# Side-chain swaps in a minibinder against a TUDOR domain-containing protein

The target is the hypervirulence associated protein TUDOR domain-containing protein from Hyphomicrobiales.

Target sequence, possibly one domain of the protein: MSHKFKIGQHVRQLGISYAGNKSTVDGLFEVIRLTPDDRSGEPTYRIKSASGERAVREGELTPA

Starting minibinder, 94 residues: SLLLNVDAKSLEEVKRYLAKIVKNIDKMSKEEVLYIIDKILFNMDHNPNFKAGPYIRRMSKKMDKRLDKLADLIQKGKLSKKEIKKRIKEIILQ

The two are predicted to dock like this:
């Protein structure tokens, strides 16, 4: 419903490691936009790094 | 209301959503336009059709970058609806 992270906040994107454990994807991102919830109602974000921008779900992010 | 859920499976379908924005922009708020653009961006990042080869990946990344720049400018209040319309038309023609 409401977005946990704020515009300007630095975050890391979580991924799934080879062994199935959650781990960060390389690099630091900044939240640049709070975007509409996905179909399941999960907040989404536009995030930016030196290499580009992407759209992600809130569950993929952790504070940096 | 017009485009609550974006489910485009190709860049051609993305352009059709963008054309609908152009057609209806006089009756839309800037917030509604931004909403739809961000839905398009999310759809493109999460549908593997947009990564299905080097040509498609390159064209999809070009579209993503242009739409993200437009969304950023709209969010920051830097564009009139006339300017937004013009930029969307330019994106469709690319």
């Amino acid at each position: 419903m409401s977005h946990k992270f704020k515009i300007g906040q630095h975050v890391r994107q979580l991924g799934i490691s080879y062994a199935g454990n959650k781990s960060t994807v390389d690099g630091l991102f900044e939240v640049i936009r709070l975007t509409p919830d996905d179909r399941s109602g999960e907040p989404t974000y536009r995030i930016k790094s030196a290499s580009g921008e992407r759209a992600v779900r809130e569950g993929e992010l952790t504070p940096a | 209301s017009l485009l609550l859920n974006v489910d485009a499976k190709s860049l051609e379908e993305v352009k059709r959503y963008l054309a609908k924005i152009v057609k209806n922009i006089d009756k839309m708020s800037k917030e509604e336009v931004l909403y739809i653009i961000d839905k398009i961006l999310f759809n493109m990042d999460h549908n593997p059709n947009f990564k299905a080869g080097p040509y498609i990946r390159r064209m999809s990344k070009k579209m993503d970058k242009r739409l993200d720049k437009l969304a950023d400018l709209i969010q920051k209040g830097k564009l009139s609806k006339k300017e937004i319309k013009k930029r969307i038309k330019e994106i469709i023609l690319q």

All structures and binding effects here are model predictions, and experiments might show otherwise.

Trial 1. With glutamate in place of Asp38 in the binder's second helix, predicted affinity falls sharply. The aspartate lies against the target's Arg33 and Thr35 and forms a salt bridge with the arginine. With glutamate, the binder cannot be placed on the target with confidence. Since the charge is unchanged, the likely difficulty is the extra methylene in a closely fitted site. The starting sequence remains the working design.

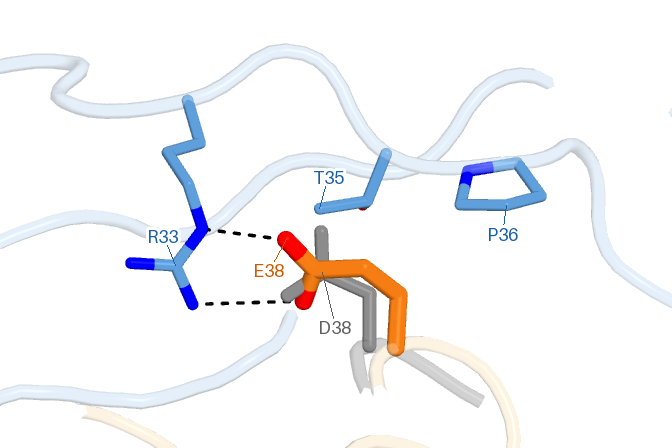
Glutamate (orange) in place of binder Asp38 (gray), with target Arg33, Thr35 and Pro36 in blue. Throughout, dashed lines are the polar contacts of just the one model drawn; the description keeps to bonds found in a majority of the models.

Trial 2. The variant with histidine in place of Asn5, in a binder loop, is predicted to bind about as well as the working design. Asparagine rests against the target's Arg39, whereas histidine only grazes it. That contact seems to contribute little, and the swap is not kept.

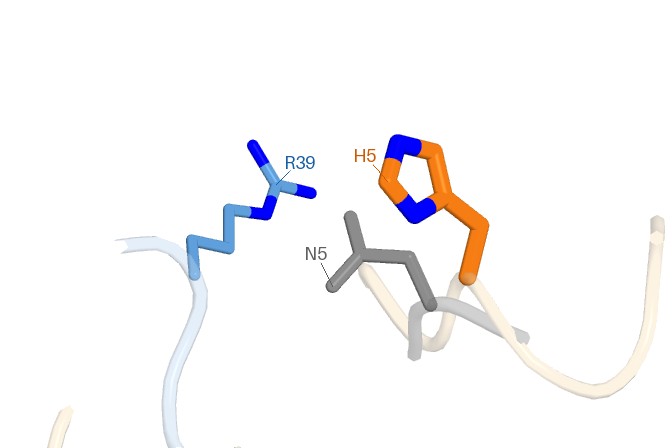
Histidine in place of binder Asn5, with target Arg39.

Trial 3. As a result of placing glutamate at Tyr35 in the binder's second helix, modelled affinity roughly holds. Both side chains lie against the target's Pro36. Binder Leu34 gains contact with target Arg33, while binder Lys39 loses a hydrogen bond to the backbone of target Asp37. The aromatic ring appears dispensable, but with nothing gained overall, tyrosine stays.

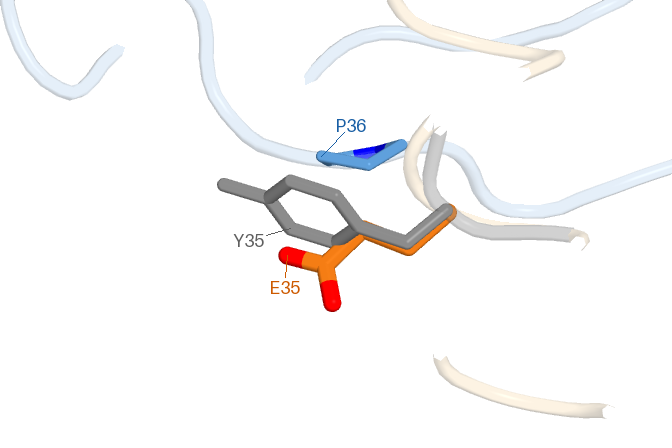
Glutamate in place of binder Tyr35, with target Pro36.

Trial 4. Arginine in place of Gln75, in the binder's third helix, leaves a weaker predicted binder. Glutamine sits against the target's Arg33, and arginine keeps that contact while also reaching target Ile7. Setting one positive side chain beside another plausibly costs more than the added contact returns. Glutamine is retained.

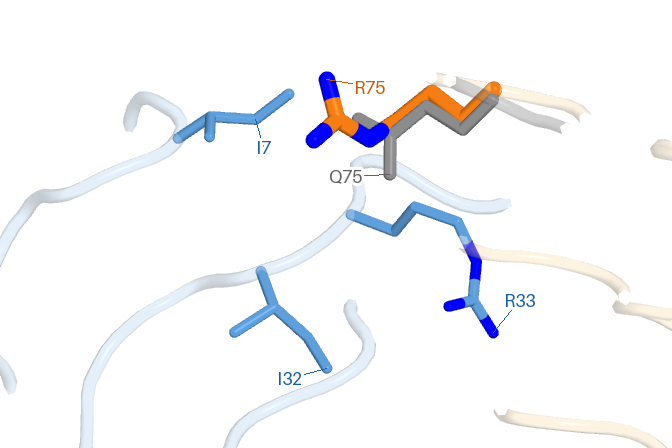
Arginine in place of binder Gln75, with target Ile7, Ile32 and Arg33.

Trial 5. With glutamate in place of Asp45 in the binder's second helix, computed affinity rises. Aspartate forms a salt bridge with the target's Arg46, touches its Ala55 and hydrogen-bonds to that alanine's backbone. Glutamate preserves all of this and also lies against target Arg54, while binder His46 gains its own hydrogen bond to the Ala55 backbone. The longer side chain probably lets the helix settle more comfortably along this target strand without giving up the charge pair. The swap enters the working design.

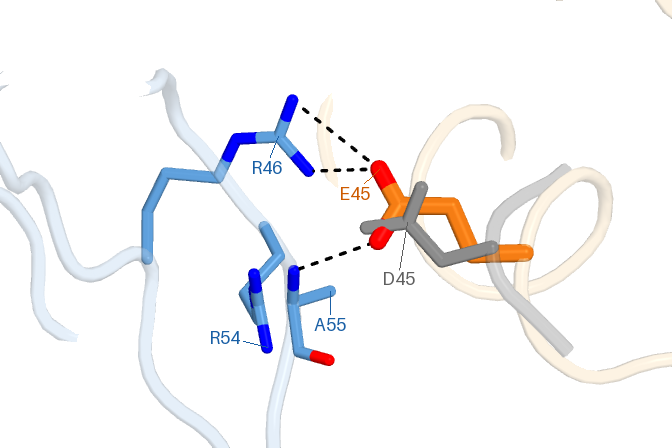
Glutamate in place of binder Asp45, with target Arg46, Arg54 and Ala55.

Trial 6. The variant with leucine in place of Phe42, in the binder's second helix, is predicted to bind far worse than the working design. The phenyl ring spans the target's Asp38, Thr44, Ala55 and Arg57. No reliable arrangement of the complex emerges with leucine, so its contacts cannot be read. A smaller, branched side chain may be unable to cover the surface that a flat ring does. Phenylalanine stays.

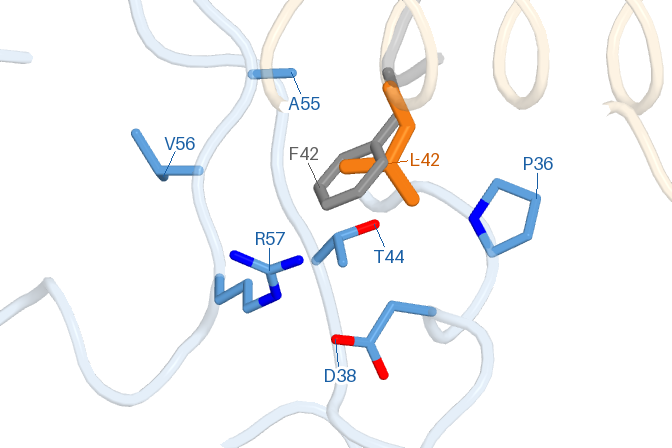
Leucine in place of binder Phe42, with target residues including Asp38, Thr44, Ala55 and Arg57.

Trial 7. As a result of putting serine in place of Asp68 in the binder's third helix, predicted affinity increases. Aspartate forms salt bridges with the target's Arg33 and Arg46, but also lies against the like-charged target Glu53. Serine trades those bridges for a hydrogen bond to Arg46, and binder Gln75 gains a hydrogen bond to Arg33. Relief of repulsion, together with the new bonds, may outweigh the lost charge pairs on this patch of mixed charge. Ser68 joins Glu45 in the working design.

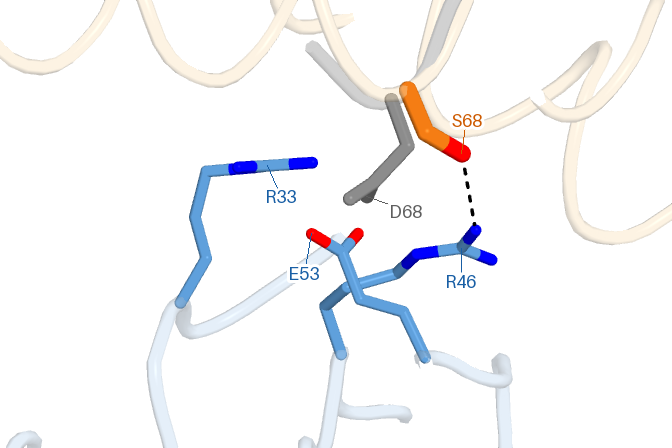
Serine in place of binder Asp68, with target Arg33, Arg46 and Glu53.

Trial 8. Glycine in place of Asp72, in the binder's third helix, leaves a binder of about equal predicted strength. Aspartate only brushes the target's Arg33, and the same is true of glycine. Removing the side chain apparently takes little from the interface, and the working design is unchanged.

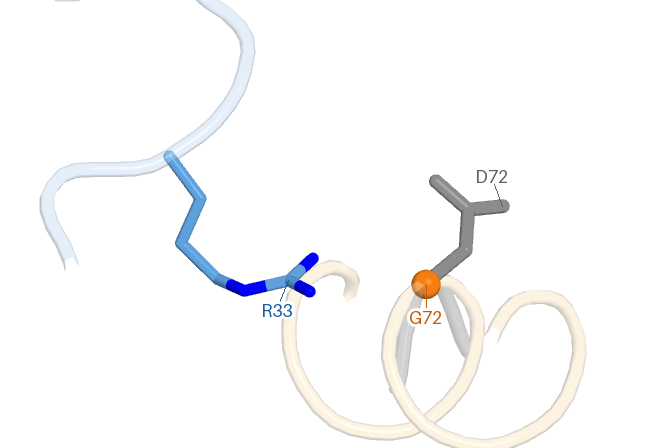
Glycine in place of binder Asp72, with target Arg33.

Trial 9. With histidine in place of binder Phe42, modelled affinity falls. The imidazole still meets the target's Thr44, Ala55 and Arg57, but loses phenylalanine's contact with target Asp38. Binder Glu45 picks up contact with Ala55. A smaller, more polar ring seems to do only part of the phenyl ring's job, although the predicted loss is milder than it is with leucine. The swap is set aside.

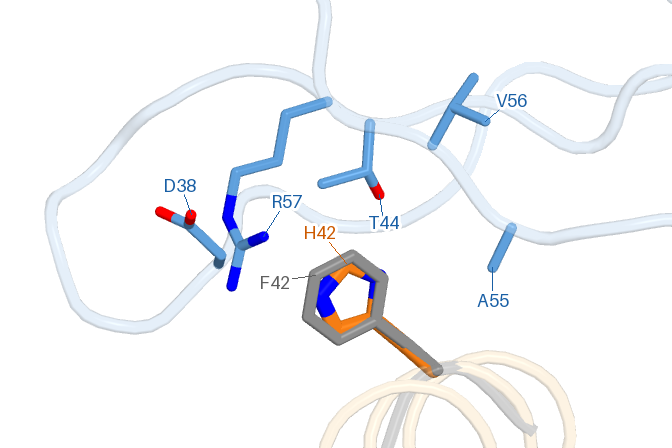
Histidine in place of binder Phe42, with target Asp38, Thr44, Ala55, Val56 and Arg57.

Trial 10. The variant with glutamine in place of Asp7, in a binder loop, is computed to be roughly equivalent to the working design. A salt bridge with the target's Arg39 gives way to simple contact. A charge pair between two loops may be worth little, given their mobility and competition from water. Aspartate stays.

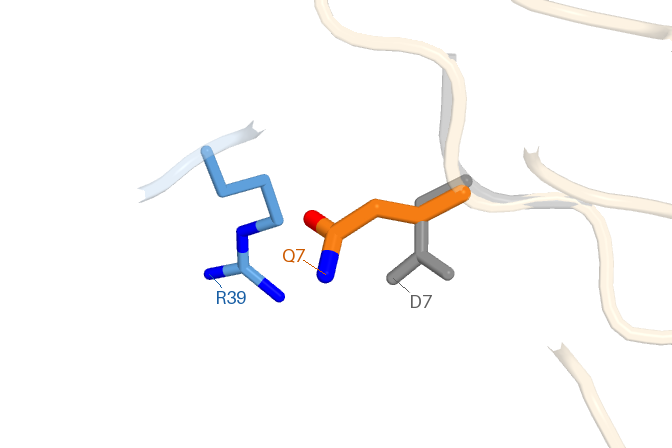
Glutamine in place of binder Asp7, with target Arg39.

Trial 11. As a result of leucine in place of binder Phe42, now alongside Ser68, predicted affinity decreases steeply. Leucine touches the target's Asp38 and Thr44 but misses its Ala55 and Arg57. Binder Glu45 loses its salt bridge to target Arg46 and its hydrogen bond to the Ala55 backbone, instead pairing with target Arg54 and resting on Ala55. Binder His46 meets Arg57, and the binder's own Asp38 no longer lies against target Arg33. The ring thus appears to help seat its neighbors, and it is retained.

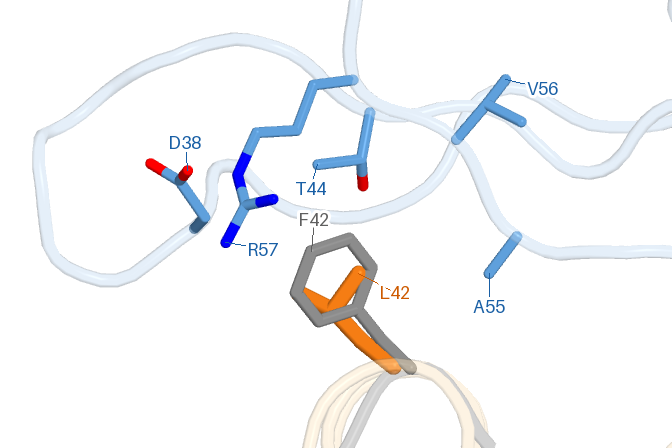
Leucine in place of binder Phe42, with target Asp38, Thr44, Ala55, Val56 and Arg57.

Trial 12. Tryptophan in place of Lys39, in the binder's second helix, leaves a binder expected to be weaker. Either residue rests on the target's Pro36, and binder Glu45 adds a salt bridge to target Arg54 and contact with target Ala55. These contacts do not explain the decline. Lysine is kept.

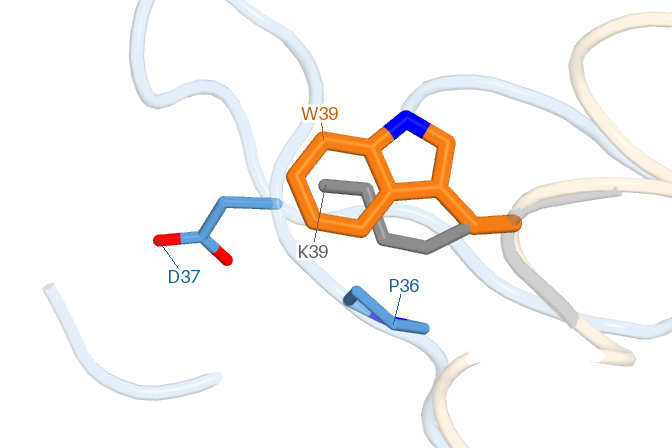
Tryptophan in place of binder Lys39, with target Pro36 and Asp37.

Trial 13. With serine in place of binder Asp38, computed affinity falls. Serine still touches the target's Thr35 but gives up both the packing and the salt bridge with target Arg33. New contacts from binder Phe42 to target Val56, and from binder Glu45 to target Arg54 and Ala55, do not compensate. Taken with the glutamate of trial 1, this suggests that the site needs both a negative charge and a short reach. Aspartate remains.

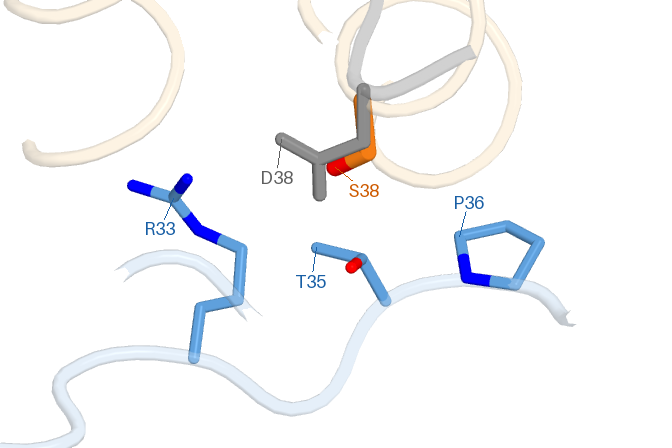
Serine in place of binder Asp38, with target Arg33, Thr35 and Pro36.

Trial 14. The variant with glutamate in place of Ala71, in the binder's third helix, is predicted to bind far worse than the working design. Alanine scarcely reaches the target's Arg33, whereas glutamate lies against it and forms a salt bridge. Elsewhere, binder Glu45 switches its salt bridge from target Arg46 to Arg54, and both it and binder His46 lose their hydrogen bonds to the backbone of target Ala55. Glu45 gains simple contact with that alanine, as binder Asp38 does with target Pro36. The larger residue may shift the binder out of alignment with the strand, and alanine is kept.

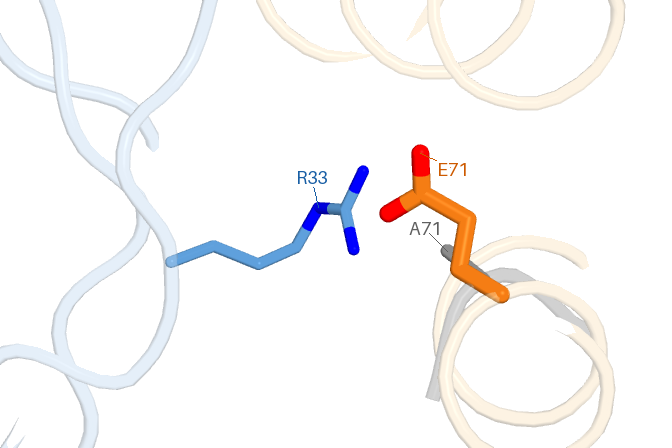
Glutamate in place of binder Ala71, with target Arg33.

Trial 15. As a result of glutamate in place of binder Asp72, modelled affinity changes little. The longer acid, like the shorter one, makes only glancing contact with the target's Arg33. Together with the glycine result, this suggests a position at the margin of the interface. The swap is not carried forward.

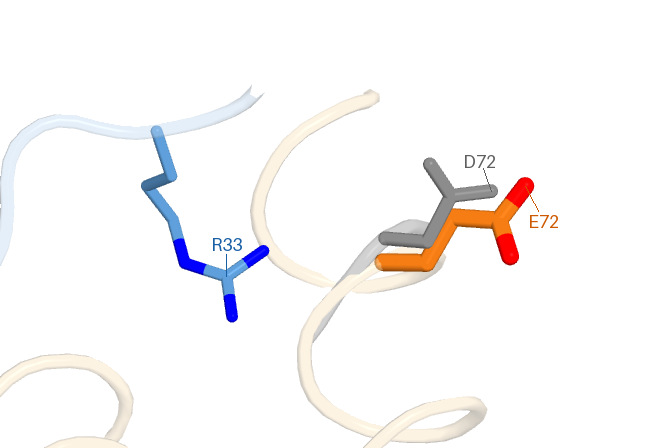
Glutamate in place of binder Asp72, with target Arg33.

Trial 16. Glutamate in place of binder Phe42 leaves a far weaker predicted binder. Of the ring's partners on the target, only Ala55 remains, with Asp38, Thr44 and Arg57 all lost. The binder's Asp38 also ceases to lie against target Arg33. A flexible, charged side chain is presumably a poor substitute for a broad nonpolar face, even with an arginine nearby. Phenylalanine stays.

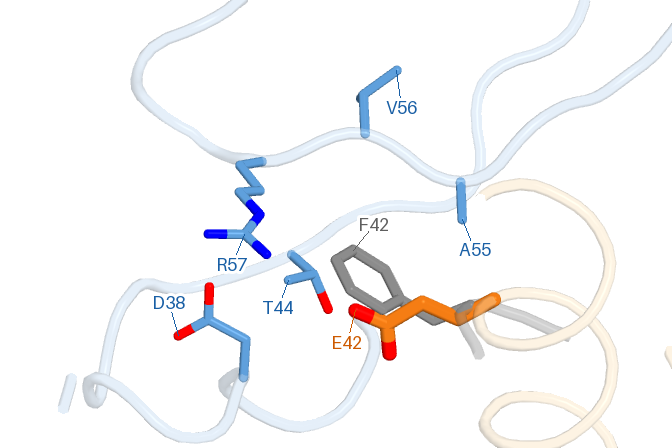
Glutamate in place of binder Phe42, with target Asp38, Thr44, Ala55, Val56 and Arg57.

Trial 17. With leucine in place of binder Tyr35, predicted affinity holds about steady. Leucine takes over the contact with the target's Pro36. Binder Asp38 loses its packing against target Arg33 but keeps the salt bridge, which may be the more valuable part of that interaction. The working design keeps tyrosine.

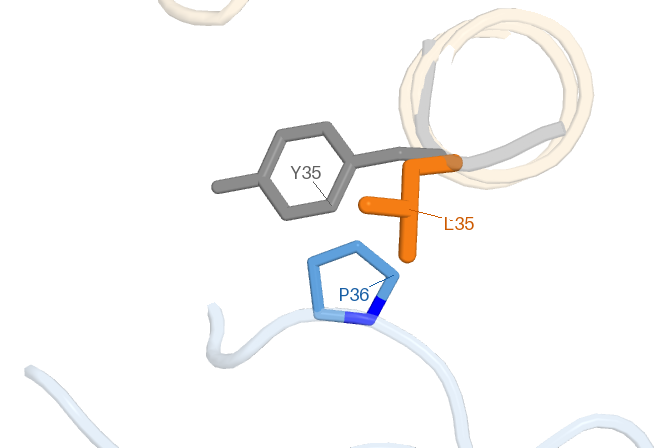
Leucine in place of binder Tyr35, with target Pro36.

Trial 18. The variant with proline in place of binder Tyr35 is computed to bind much like the working design. Proline also rests against the target's Pro36. Although it often disturbs helices, no clear penalty appears here, and this contact seems indifferent to the kind of side chain supplying it. The swap is not adopted.

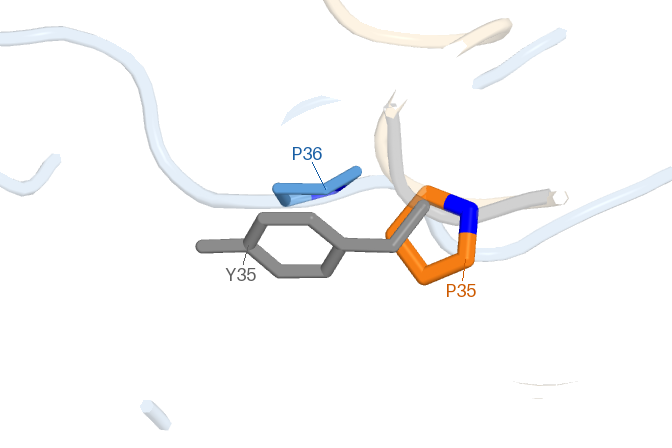
Proline in place of binder Tyr35, with target Pro36.

Trial 19. As a result of phenylalanine in place of Leu34 in the binder's second helix, predicted affinity decreases greatly. Both residues lie against the target's Arg33, but with the ring present, binder Gln75 loses its hydrogen bond to that arginine. Binder Glu45 exchanges its salt bridge with target Arg46 for one with Arg54, and its hydrogen bond to the backbone of target Ala55 for simple contact. The resemblance to trial 14 suggests that extra bulk beside Arg33 unsettles distant parts of the interface. Leucine is retained.

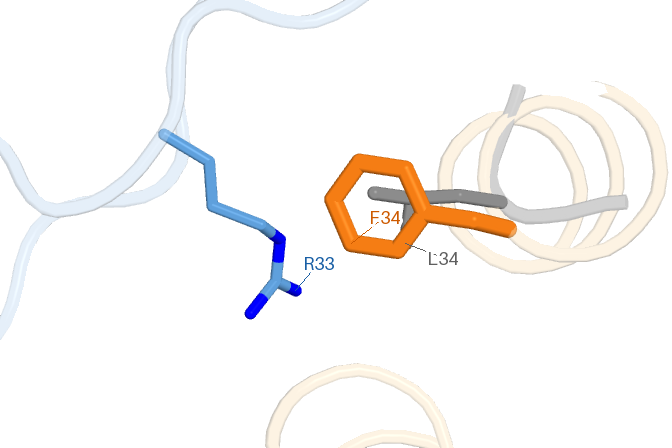
Phenylalanine in place of binder Leu34, with target Arg33.

The best design overall carries glutamate in place of Asp45 and serine in place of Asp68. It is predicted to bind far better than the starting design, and its interface is modelled with confidence.

Final sequence: SLLLNVDAKSLEEVKRYLAKIVKNIDKMSKEEVLYIIDKILFNMEHNPNFKAGPYIRRMSKKMDKRLSKLADLIQKGKLSKKEIKKRIKEIILQ

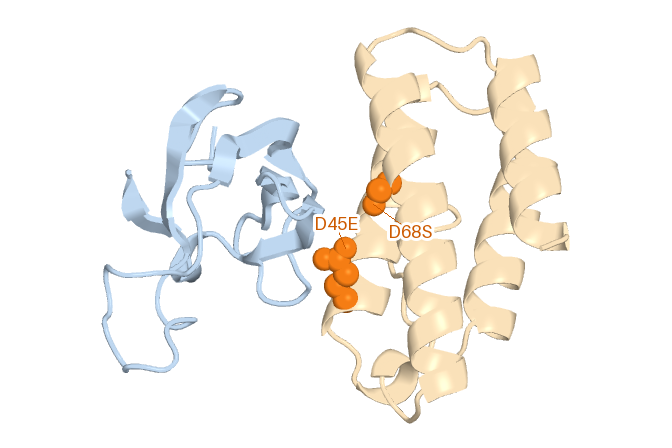
The final complex, with the target in pale blue, the binder in pale orange and the changed binder side chains, Glu45 and Ser68, as orange spheres.

The predictions favor a binder whose second and third helices engage the target strands bearing Arg33, Arg46 and Ala55. At binder position 42 they favor a broad, nonpolar ring covering target Asp38, Thr44, Ala55 and Arg57, with phenylalanine ahead of histidine and far ahead of leucine or glutamate. They also favor acids of matched length: aspartate at binder position 38 for target Arg33, and glutamate at binder position 45 for target Arg46, with both Glu45 and binder His46 hydrogen-bonded to the backbone of target Ala55. Neutral polar residues are preferred on the third helix at position 68, where serine avoids a like charge beside target Glu53, and at position 75, where glutamine bonds to target Arg33.

The predictions argue against enlarging binder Leu34 or Ala71 beside target Arg33, and against arginine at binder position 75 or tryptophan at 39. Binder positions 5, 7, 35 and 72 tolerate the swaps tried but gain nothing from them. Although the site is rich in arginine, an added salt bridge does not by itself improve predicted binding, and the favored design is one that keeps the ring seated and the hydrogen bonds to the target's backbone intact.